# Interface mutations in an antibody Fv against a DUF6504 protein

The target is a DUF6504 domain-containing protein from a Bacillota bacterium.

Target sequence: MSKRYQEPIELKLSGNRKPEAFVWRGRNYKIKDVIRHWTVNGDWWQKESRRLHAIVTAKRWSEYGQYEIVYEAKRRQWYLYRVYD

Starting Fv, numbered sequentially along each chain: VH: EVQLQESGPSLVKPSQTLSLTCSVTGDFFSYVMLSWIRKFPGNKLEYMGYILFDGSTDYHPSLKSRISITRDTSKNQHYLQLSSVTTEDTATYYCANLSLFYWGEGTLVTVSA VL: DIVLTQSPATLSVTPGDSVSLSCRASQSVGRYFHWYQQKSHESPRLLIKYASTRASGIPSRFSGSGSGTDFTLSINSVETEDFGMYFCQQQYDELVTFGGGTKLEIK

Here is the predicted structure of the unmutated complex.
Amino acid sequence: MSKRYQEPIELKLSGNRKPEAFVWRGRNYKIKDVIRHWTVNGDWWQKESRRLHAIVTAKRWSEYGQYEIVYEAKRRQWYLYRVYD
Amino acid sequence: EVQLQESGPSLVKPSQTLSLTCSVTGDFFSYVMLSWIRKFPGNKLEYMGYILFDGSTDYHPSLKSRISITRDTSKNQHYLQLSSVTTEDTATYYCANLSLFYWGEGTLVTVSA
Amino acid sequence: DIVLTQSPATLSVTPGDSVSLSCRASQSVGRYFHWYQQKSHESPRLLIKYASTRASGIPSRFSGSGSGTDFTLSINSVETEDFGMYFCQQQYDELVTFGGGTKLEIK
Repeated sequence: MSKRYQEPIELKLSGNRKPEAFVWRGRNYKIKDVIRHWTVNGDWWQKESRRLHAIVTAKRWSEYGQYEIVYEAKRRQWYLYRVYD
Repeated sequence: EVQLQESGPSLVKPSQTLSLTCSVTGDFFSYVMLSWIRKFPGNKLEYMGYILFDGSTDYHPSLKSRISITRDTSKNQHYLQLSSVTTEDTATYYCANLSLFYWGEGTLVTVSA
Repeated sequence: DIVLTQSPATLSVTPGDSVSLSCRASQSVGRYFHWYQQKSHESPRLLIKYASTRASGIPSRFSGSGSGTDFTLSINSVETEDFGMYFCQQQYDELVTFGGGTKLEIK
């Protein structure tokens, strides 16, 4: 089961040898892996932007979760789209 | 922590094609989008266009007839080509990731006979 | 095209002064708006993202405000390293535009 969102996130790149993270609702989620990604092209009649979907595993505290994050090309912005399990 | 570096010729003759390379160091997210921006003498900044992870592009309307942005993901490189240059194309050229707010160091290209 | 108009073009101040830089958009850009500093021979440095969020490593004397069409960058107690060019940028849609810049110079 999953819960859907459309909330902006901040994607942080760490320096060398540190994991990347995203910040959602003021909380830091350390990204471990990008499991898969795919593109969704918008319908031409609706002015929809191209979007990149990525499912990542990320850690908050000691627990890992799976998160679907989406990049919207028009806004150059990452969003949290879905939380799995 | 420089993740973007421009390279290419610093002098180009009028009517030729300006060709630049942006070398990208980073992970999956560093390759999602890359933009080219130039700064003219007089400190005016102009956004030129972008290329996405899937190779799709979008260009400034005034440049569409002359610009090409491409990439080679196996080499972690992005390329800018601007054809039929004039002296008005003299500028410092930057590659940038405007989602993560990283800019390359910039490279000055002078168009002169 | 979304036109960004920065004012003033030049601002001459003494270190220790507090200043405000203005940028006005020709249409609403919401909060998809950023401020940069650029010194001679350097790349643009992000100061404020999304109108009001200070970028990592930026001193607290820098702050941003506004939304929609009217935006302000404030520098409380200017220091000597703050002199240089300041640009606003919008990314409300795919066509990014920049303001013409404000030069902050020593009086």

All structures and outcomes described here are computational predictions of the binding interface, not measurements.

## The hydrophobic face and the basic residues beside it

The first candidate combines heavy-chain L52Q with light-chain Q91H. The original leucine rests against target Arg50 and Ala73, while the original glutamine contacts target Arg76 and hydrogen-bonds to the backbone of Arg75. The candidate is predicted to bind far worse than the start, which remains the working design. No reliable binding geometry emerges, so contacts cannot explain the loss.

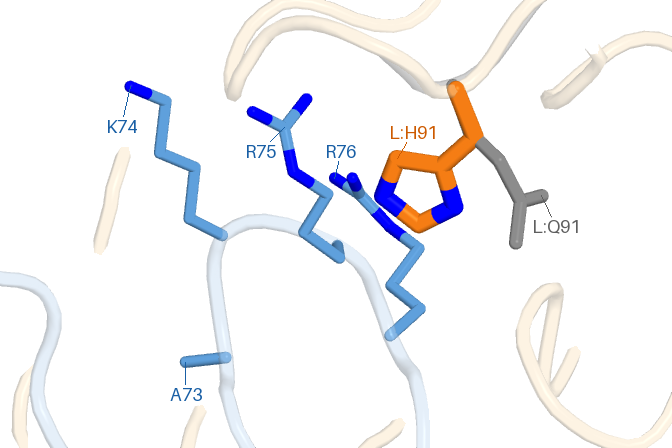
Light-chain Q91H, superposed on the earlier pose near target Ala73 to Arg76, with the old side chain gray, the new one orange and the target blue. Throughout, dashed lines are the polar contacts of just the one model drawn; the text goes by what most predictions agree on, which may be fewer bonds.

Next come heavy-chain F29M and light-chain D93E. The phenylalanine, in CDR-H1, sits among target Leu11, Ile31, Val34, Ile69 and Trp78; the aspartate touches target Lys74 and bonds through its backbone to Arg76. The modelled interaction gets weaker. Methionine reaches target Leu11, Pro19 and Trp78, and glutamate only grazes Arg75 and Arg76. A flexible side chain may fill the hydrophobic patch less well than a ring, though either mutation could be responsible.

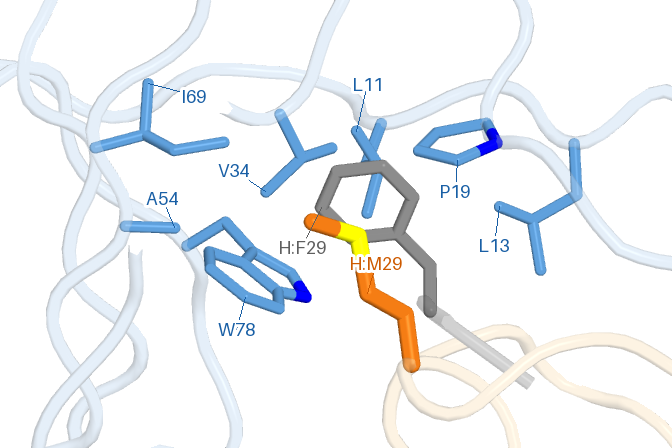
Heavy-chain F29M among target residues including Leu11, Pro19, Val34 and Trp78.

Heavy-chain F28L and F53S replace rings that both lie against target Leu52, the former also meeting Val34 and His37 and the latter Thr39. Together they are predicted to destabilize the complex greatly. The Fv cannot be placed with confidence, so the loss of aromatic surface is only a plausible cause.

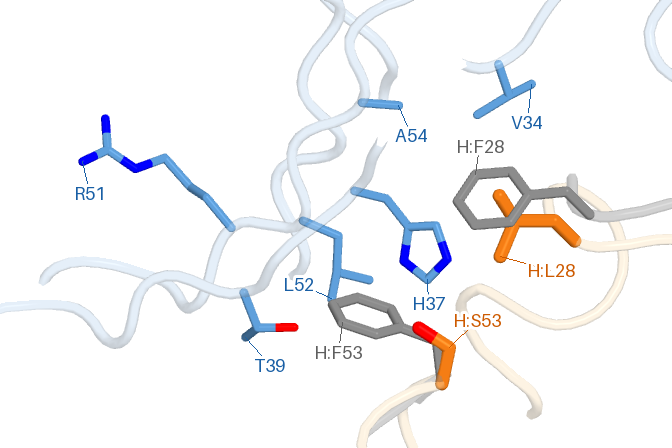
Heavy-chain F28L and F53S near target Val34, His37, Thr39 and Leu52.

Light-chain D93E returns with light-chain Y50A, altering the aspartate beside target Lys74 and Arg76 and a tyrosine hydrogen-bonded to target Gln77. Predicted binding is about the same, and neither is kept. Alanine makes no lasting contact, glutamate preserves the backbone bond to Arg76, and heavy-chain Asp54 gains a hydrogen bond to target Thr39. The bond to Gln77 appears dispensable, and heavy-chain F29M becomes the likelier cause of the second candidate's loss.

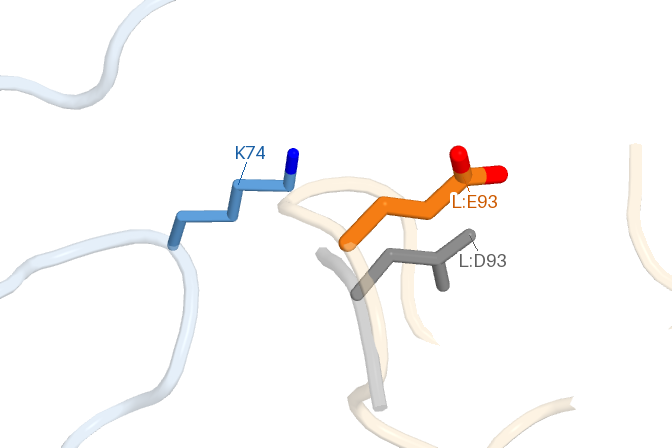
Light-chain D93E beside target Lys74.

Another candidate joins heavy-chain V32M and S99Y to light-chain V96I. Heavy-chain Val32 contacts target Leu52, Tyr71 and Trp78; the serine hydrogen-bonds to Tyr71 and the backbone of target Arg76, a residue the light-chain valine also touches. The modelled interaction gets far weaker. There is no dependable structure, but every replacement is larger, which suggests crowding.

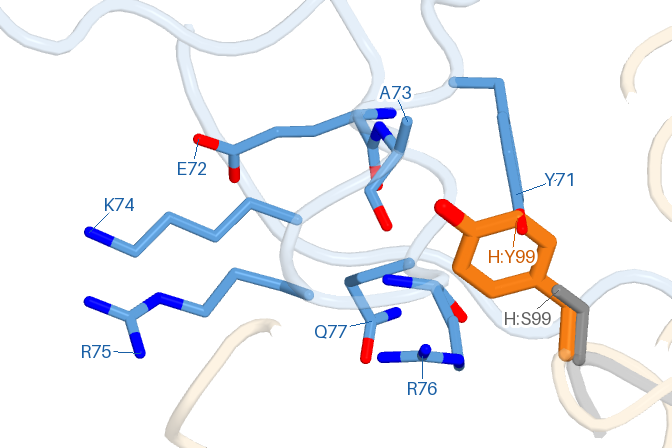
Heavy-chain S99Y, superposed on the earlier pose, with target Tyr71 to Gln77.

Heavy-chain L52T and light-chain Y92R change the leucine against target Arg50 and Ala73 and a tyrosine that holds target Arg75 by packing and a backbone hydrogen bond. This pair is predicted to bind far worse, and its position on the target is uncertain. Both candidates with a polar residue at heavy-chain position 52 fare badly, although here an added positive charge near Arg75 could also contribute.

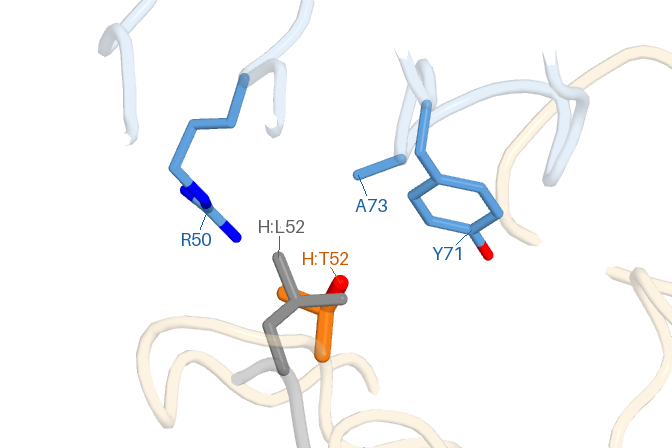
Heavy-chain L52T with target Arg50, Tyr71 and Ala73.

## The surfaces around target Leu11, Arg50 and Arg76

Heavy-chain S56N and L100H are tried with light-chain E94S. The original serine hydrogen-bonds to target Arg50, the CDR-H3 leucine lies on target Leu11 and Leu13, and the glutamate touches target Lys74 while its backbone bonds to Arg76. The candidate is predicted to bind far better and becomes the working design.

Histidine keeps the leucine's packing and adds hydrogen bonds to target Trp78 and the Leu11 backbone. Asparagine touches Arg50 without bonding, and the new serine retains only the backbone bond to Arg76. Heavy-chain Val2 and Asp27 now engage the target loop spanning Leu13 to Lys18. A ring that satisfies polar groups beside a hydrophobic patch is an appealing explanation, but its effect is not isolated.

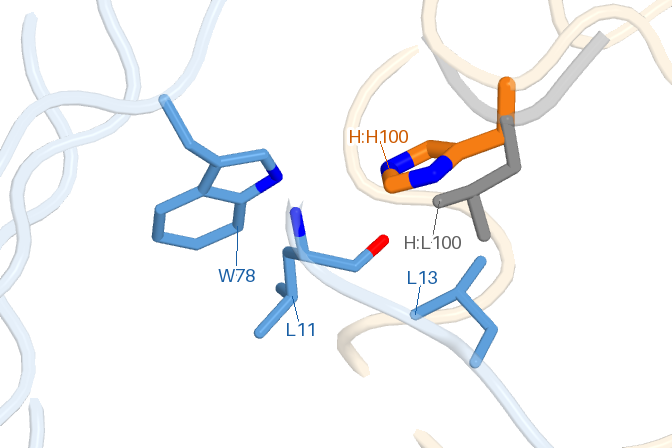
Heavy-chain L100H with target Leu11, Leu13 and Trp78.

Heavy-chain M33E replaces a methionine lying against target Tyr71, Ala73 and Arg76, while heavy-chain H100L reverts the histidine bonded to target Leu11 and Trp78. The modelled interaction weakens. Glutamate only brushes Tyr71 and Arg76, leucine shifts to target Pro19, and heavy-chain Val2 and Asp27 lose their recent contacts. The histidine may therefore help position this side of the Fv.

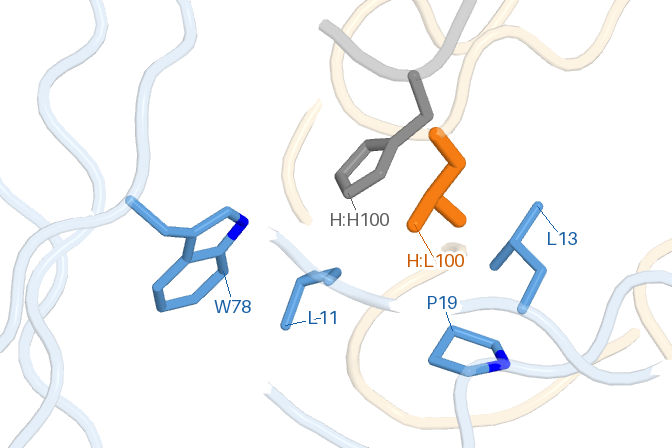
Heavy-chain H100L with target Leu11, Leu13, Pro19 and Trp78.

The next candidate carries heavy-chain Y50D, D54E and L98V. The original tyrosine and leucine lie just within reach of target Arg76, and heavy-chain Asp54 forms a salt bridge with target Arg50. These mutations are predicted to destabilize the complex severely. With no trustworthy pose, the cause remains open.

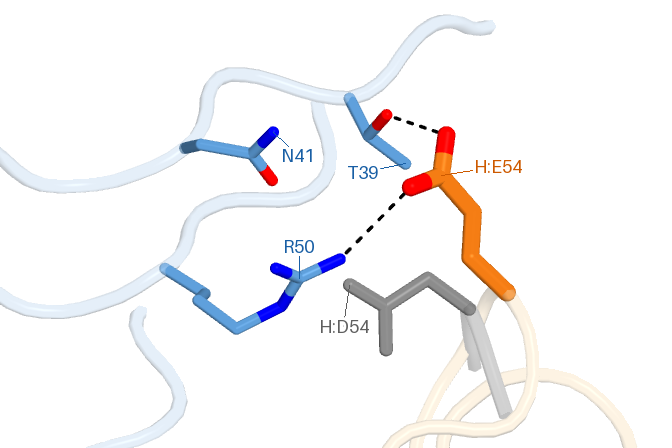
Heavy-chain D54E with target Thr39, Asn41 and Arg50.

Heavy-chain F29W and S99R accompany light-chain S94E. The phenylalanine now nestles among target Pro19, Val34, His37, Leu52, Ala54 and Trp78; heavy-chain Ser99 bonds to target Tyr71, and both serines engage target Arg76. The candidate is predicted to bind far worse and yields no convincing geometry. As with heavy-chain S99Y, added bulk at position 99 may be poorly accommodated, though the other mutations cannot be excluded.

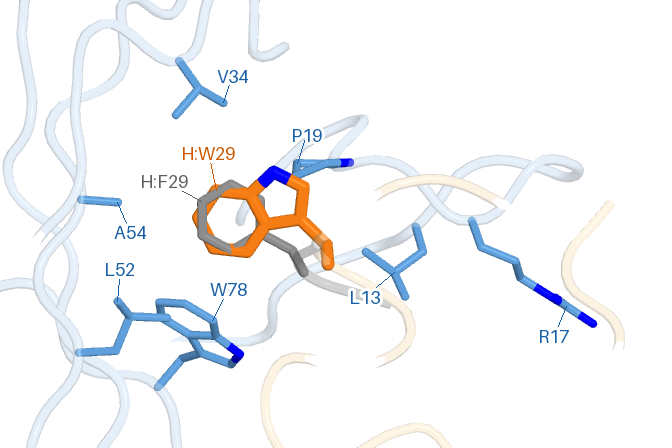
Heavy-chain F29W among target residues including Pro19, Val34, Leu52 and Trp78.

Heavy-chain M33E reappears, now with heavy-chain N56S. The methionine contacts target Tyr71, Ala73 and Arg76, and the asparagine leans on target Arg50. The modelled interaction gets stronger, and both mutations enter the working design.

This time glutamate forms a salt bridge with Arg76, while serine restores the hydrogen bond to Arg50. Heavy-chain Asp27 also gains bonds to the backbone of target Ser14. Better pairing of the arginines probably contributes, and the contrast with the earlier M33E candidate suggests that its weakness came from losing heavy-chain His100.

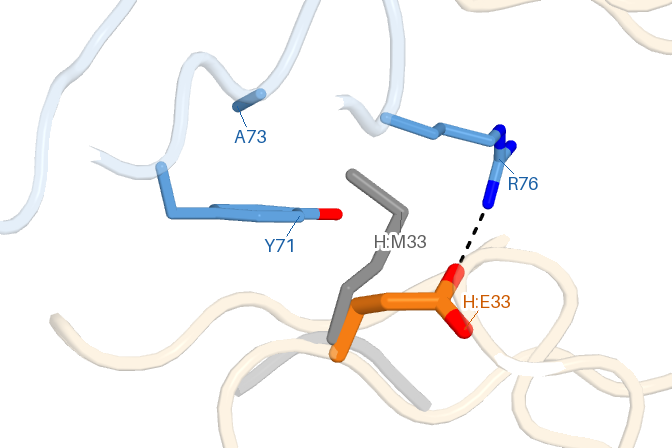
Heavy-chain M33E with target Tyr71, Ala73 and Arg76.

## The target's Leu13–Pro19 loop and the interface rim

Heavy-chain D27L, Y50M and D54Q come next. The CDR-H1 aspartate lies along the target loop, bonding to the backbone of Ser14 and Asn16; the tyrosine flanks target Arg76, and the CDR-H2 aspartate pairs with target Arg50. The result is a far weaker modelled interaction. Leucine touches only target Leu13, methionine still meets Arg76, and glutamine turns to target Thr39. Losing the loop bonds and the salt bridge is the likely cost.

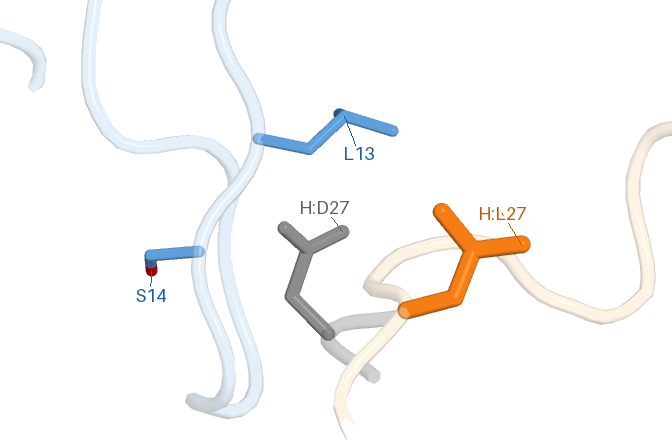
Heavy-chain D27L near target Leu13 and Ser14, with the old binder superposed on the new pose.

Heavy-chain L98W and light-chain S94E alter neighbours of target Arg76, which the leucine contacts and the serine bonds to through its backbone. The pair is predicted to destabilize the complex greatly. Tryptophan still meets Arg76, but glutamate trades the backbone bond for contact with target Lys74. Heavy-chain Val2 and Asp27 lose contacts with the target loop, suggesting that the Fv settles differently.

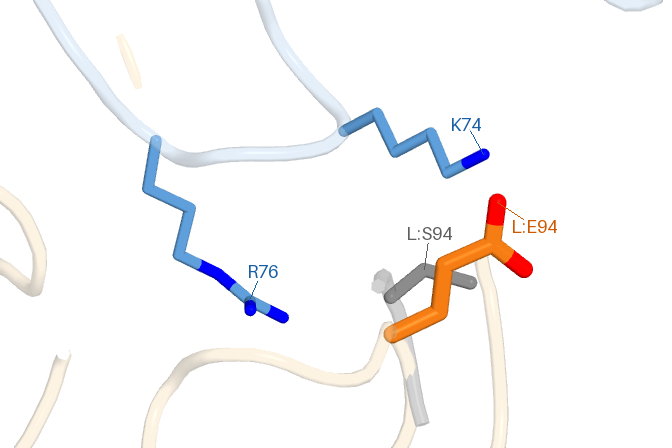
Light-chain S94E with target Lys74 and Arg76.

In the following candidate, heavy-chain V32I enlarges a valine against target Tyr71 and Trp78, and light-chain Y32F removes the hydroxyl from a ring against target Arg75. The modelled interaction is essentially unchanged, so the working design stands. Both replacements keep those contacts, and isoleucine also reaches target Leu52. There seems to be room for the extra methyl group and little need for the hydroxyl.

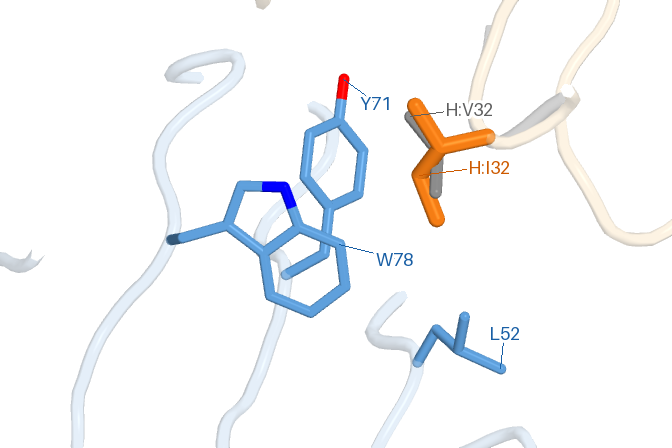
Heavy-chain V32I with target Leu52, Tyr71 and Trp78.

Light-chain R31L and Y92F change an arginine that skims target Pro8 and Gln77 and the tyrosine holding target Arg75. Predicted binding hardly moves, and neither is adopted. Leucine finds no stable partner, while phenylalanine preserves the packing and backbone bond, neither of which requires a hydroxyl.

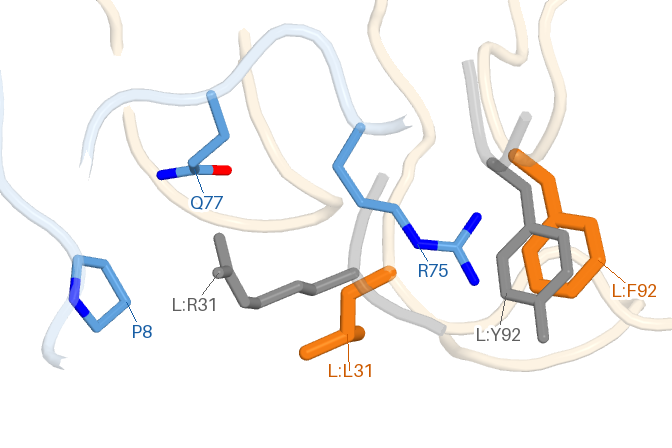
Light-chain Y92F and R31L with target Pro8, Arg75 and Gln77.

Heavy-chain S30F, D54E and S56D affect a serine at the fringe of target Leu13 and Ser14, along with the aspartate and serine bonded to target Arg50. This candidate is predicted to bind far worse. Phenylalanine enters the hydrophobic patch around target Val34 and Trp78, and both acids form salt bridges with Arg50, so the local contacts do not explain the outcome. Lost contacts between the target loop and heavy-chain Val2 and Asp27 may outweigh them.

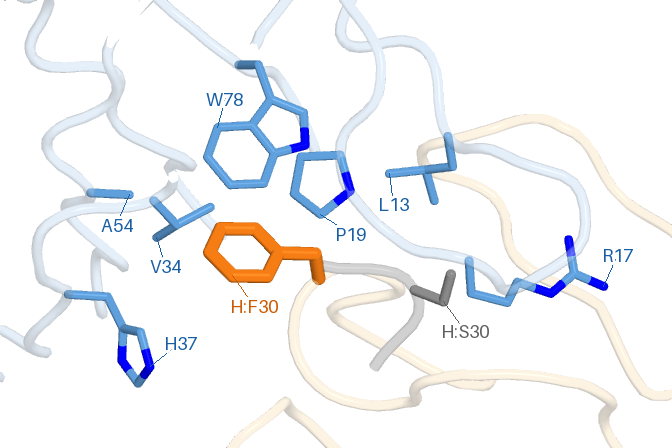
Heavy-chain S30F among target residues including Leu13, Pro19, Val34 and Trp78.

Heavy-chain S99D and Y102F replace the serine that bonds to target Tyr71 beside Arg76 and a tyrosine resting on target Leu13. The modelled interaction becomes far weaker. Both keep their packing, but the bond to Tyr71 disappears, and heavy-chain Val2 and Asp27 again lose loop contacts. Every replacement tried at position 99 is larger than serine, suggesting a tight site suited to a small hydroxyl group, although none is tested alone.

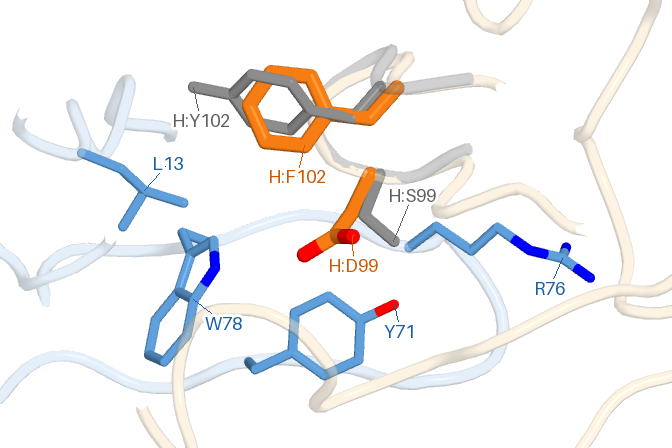
Heavy-chain S99D and Y102F with target Leu13, Tyr71, Arg76 and Trp78.

## The interface as a whole

The best design overall carries heavy-chain M33E and L100H and light-chain E94S, with heavy-chain position 56 back at serine. It is predicted to bind far better than the start, and its interface is modelled with confidence.

Final sequence: VH: EVQLQESGPSLVKPSQTLSLTCSVTGDFFSYVELSWIRKFPGNKLEYMGYILFDGSTDYHPSLKSRISITRDTSKNQHYLQLSSVTTEDTATYYCANLSHFYWGEGTLVTVSA VL: DIVLTQSPATLSVTPGDSVSLSCRASQSVGRYFHWYQQKSHESPRLLIKYASTRASGIPSRFSGSGSGTDFTLSINSVETEDFGMYFCQQQYDSLVTFGGGTKLEIK

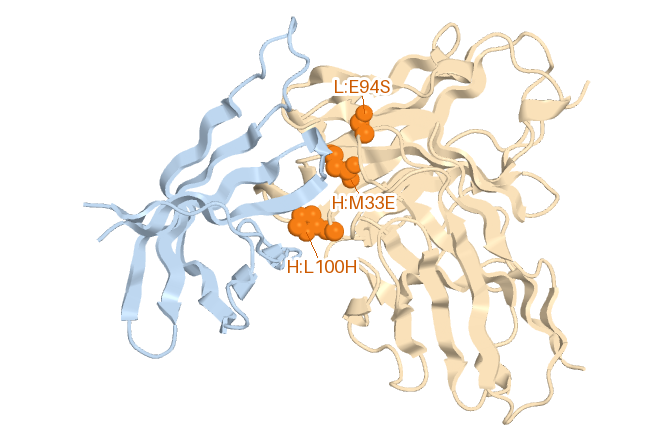
The final complex, with the target pale blue, the binder pale orange and side chains that differ from the start as orange spheres.

The predictions favor a binder that covers the target's hydrophobic face and gives the adjoining arginines polar partners. On the heavy chain, Phe28, Phe29, Phe53, Leu52 and a compact aliphatic residue at position 32 supply the packing, while His100 adds hydrogen bonds to target Leu11 and Trp78. Target Arg76 is best served by an acid at heavy-chain position 33 and the backbone of light-chain Ser94, and target Arg50 by heavy-chain Asp54 and Ser56. Heavy-chain Asp27 holds the target loop around Ser14, whose contacts erode in several candidates predicted to bind worse.

Light-chain positions 31, 50 and 93 appear tolerant, and either tyrosine or phenylalanine serves at light-chain 32 and 92. Because the mutations come in groups, individual preferences remain inferences. Within that limit, the predictions argue against enlarging heavy-chain Ser99, stripping away the heavy-chain phenylalanines, making heavy-chain position 52 polar, restoring glutamate at light-chain 94, or gaining local contacts at the expense of the target loop.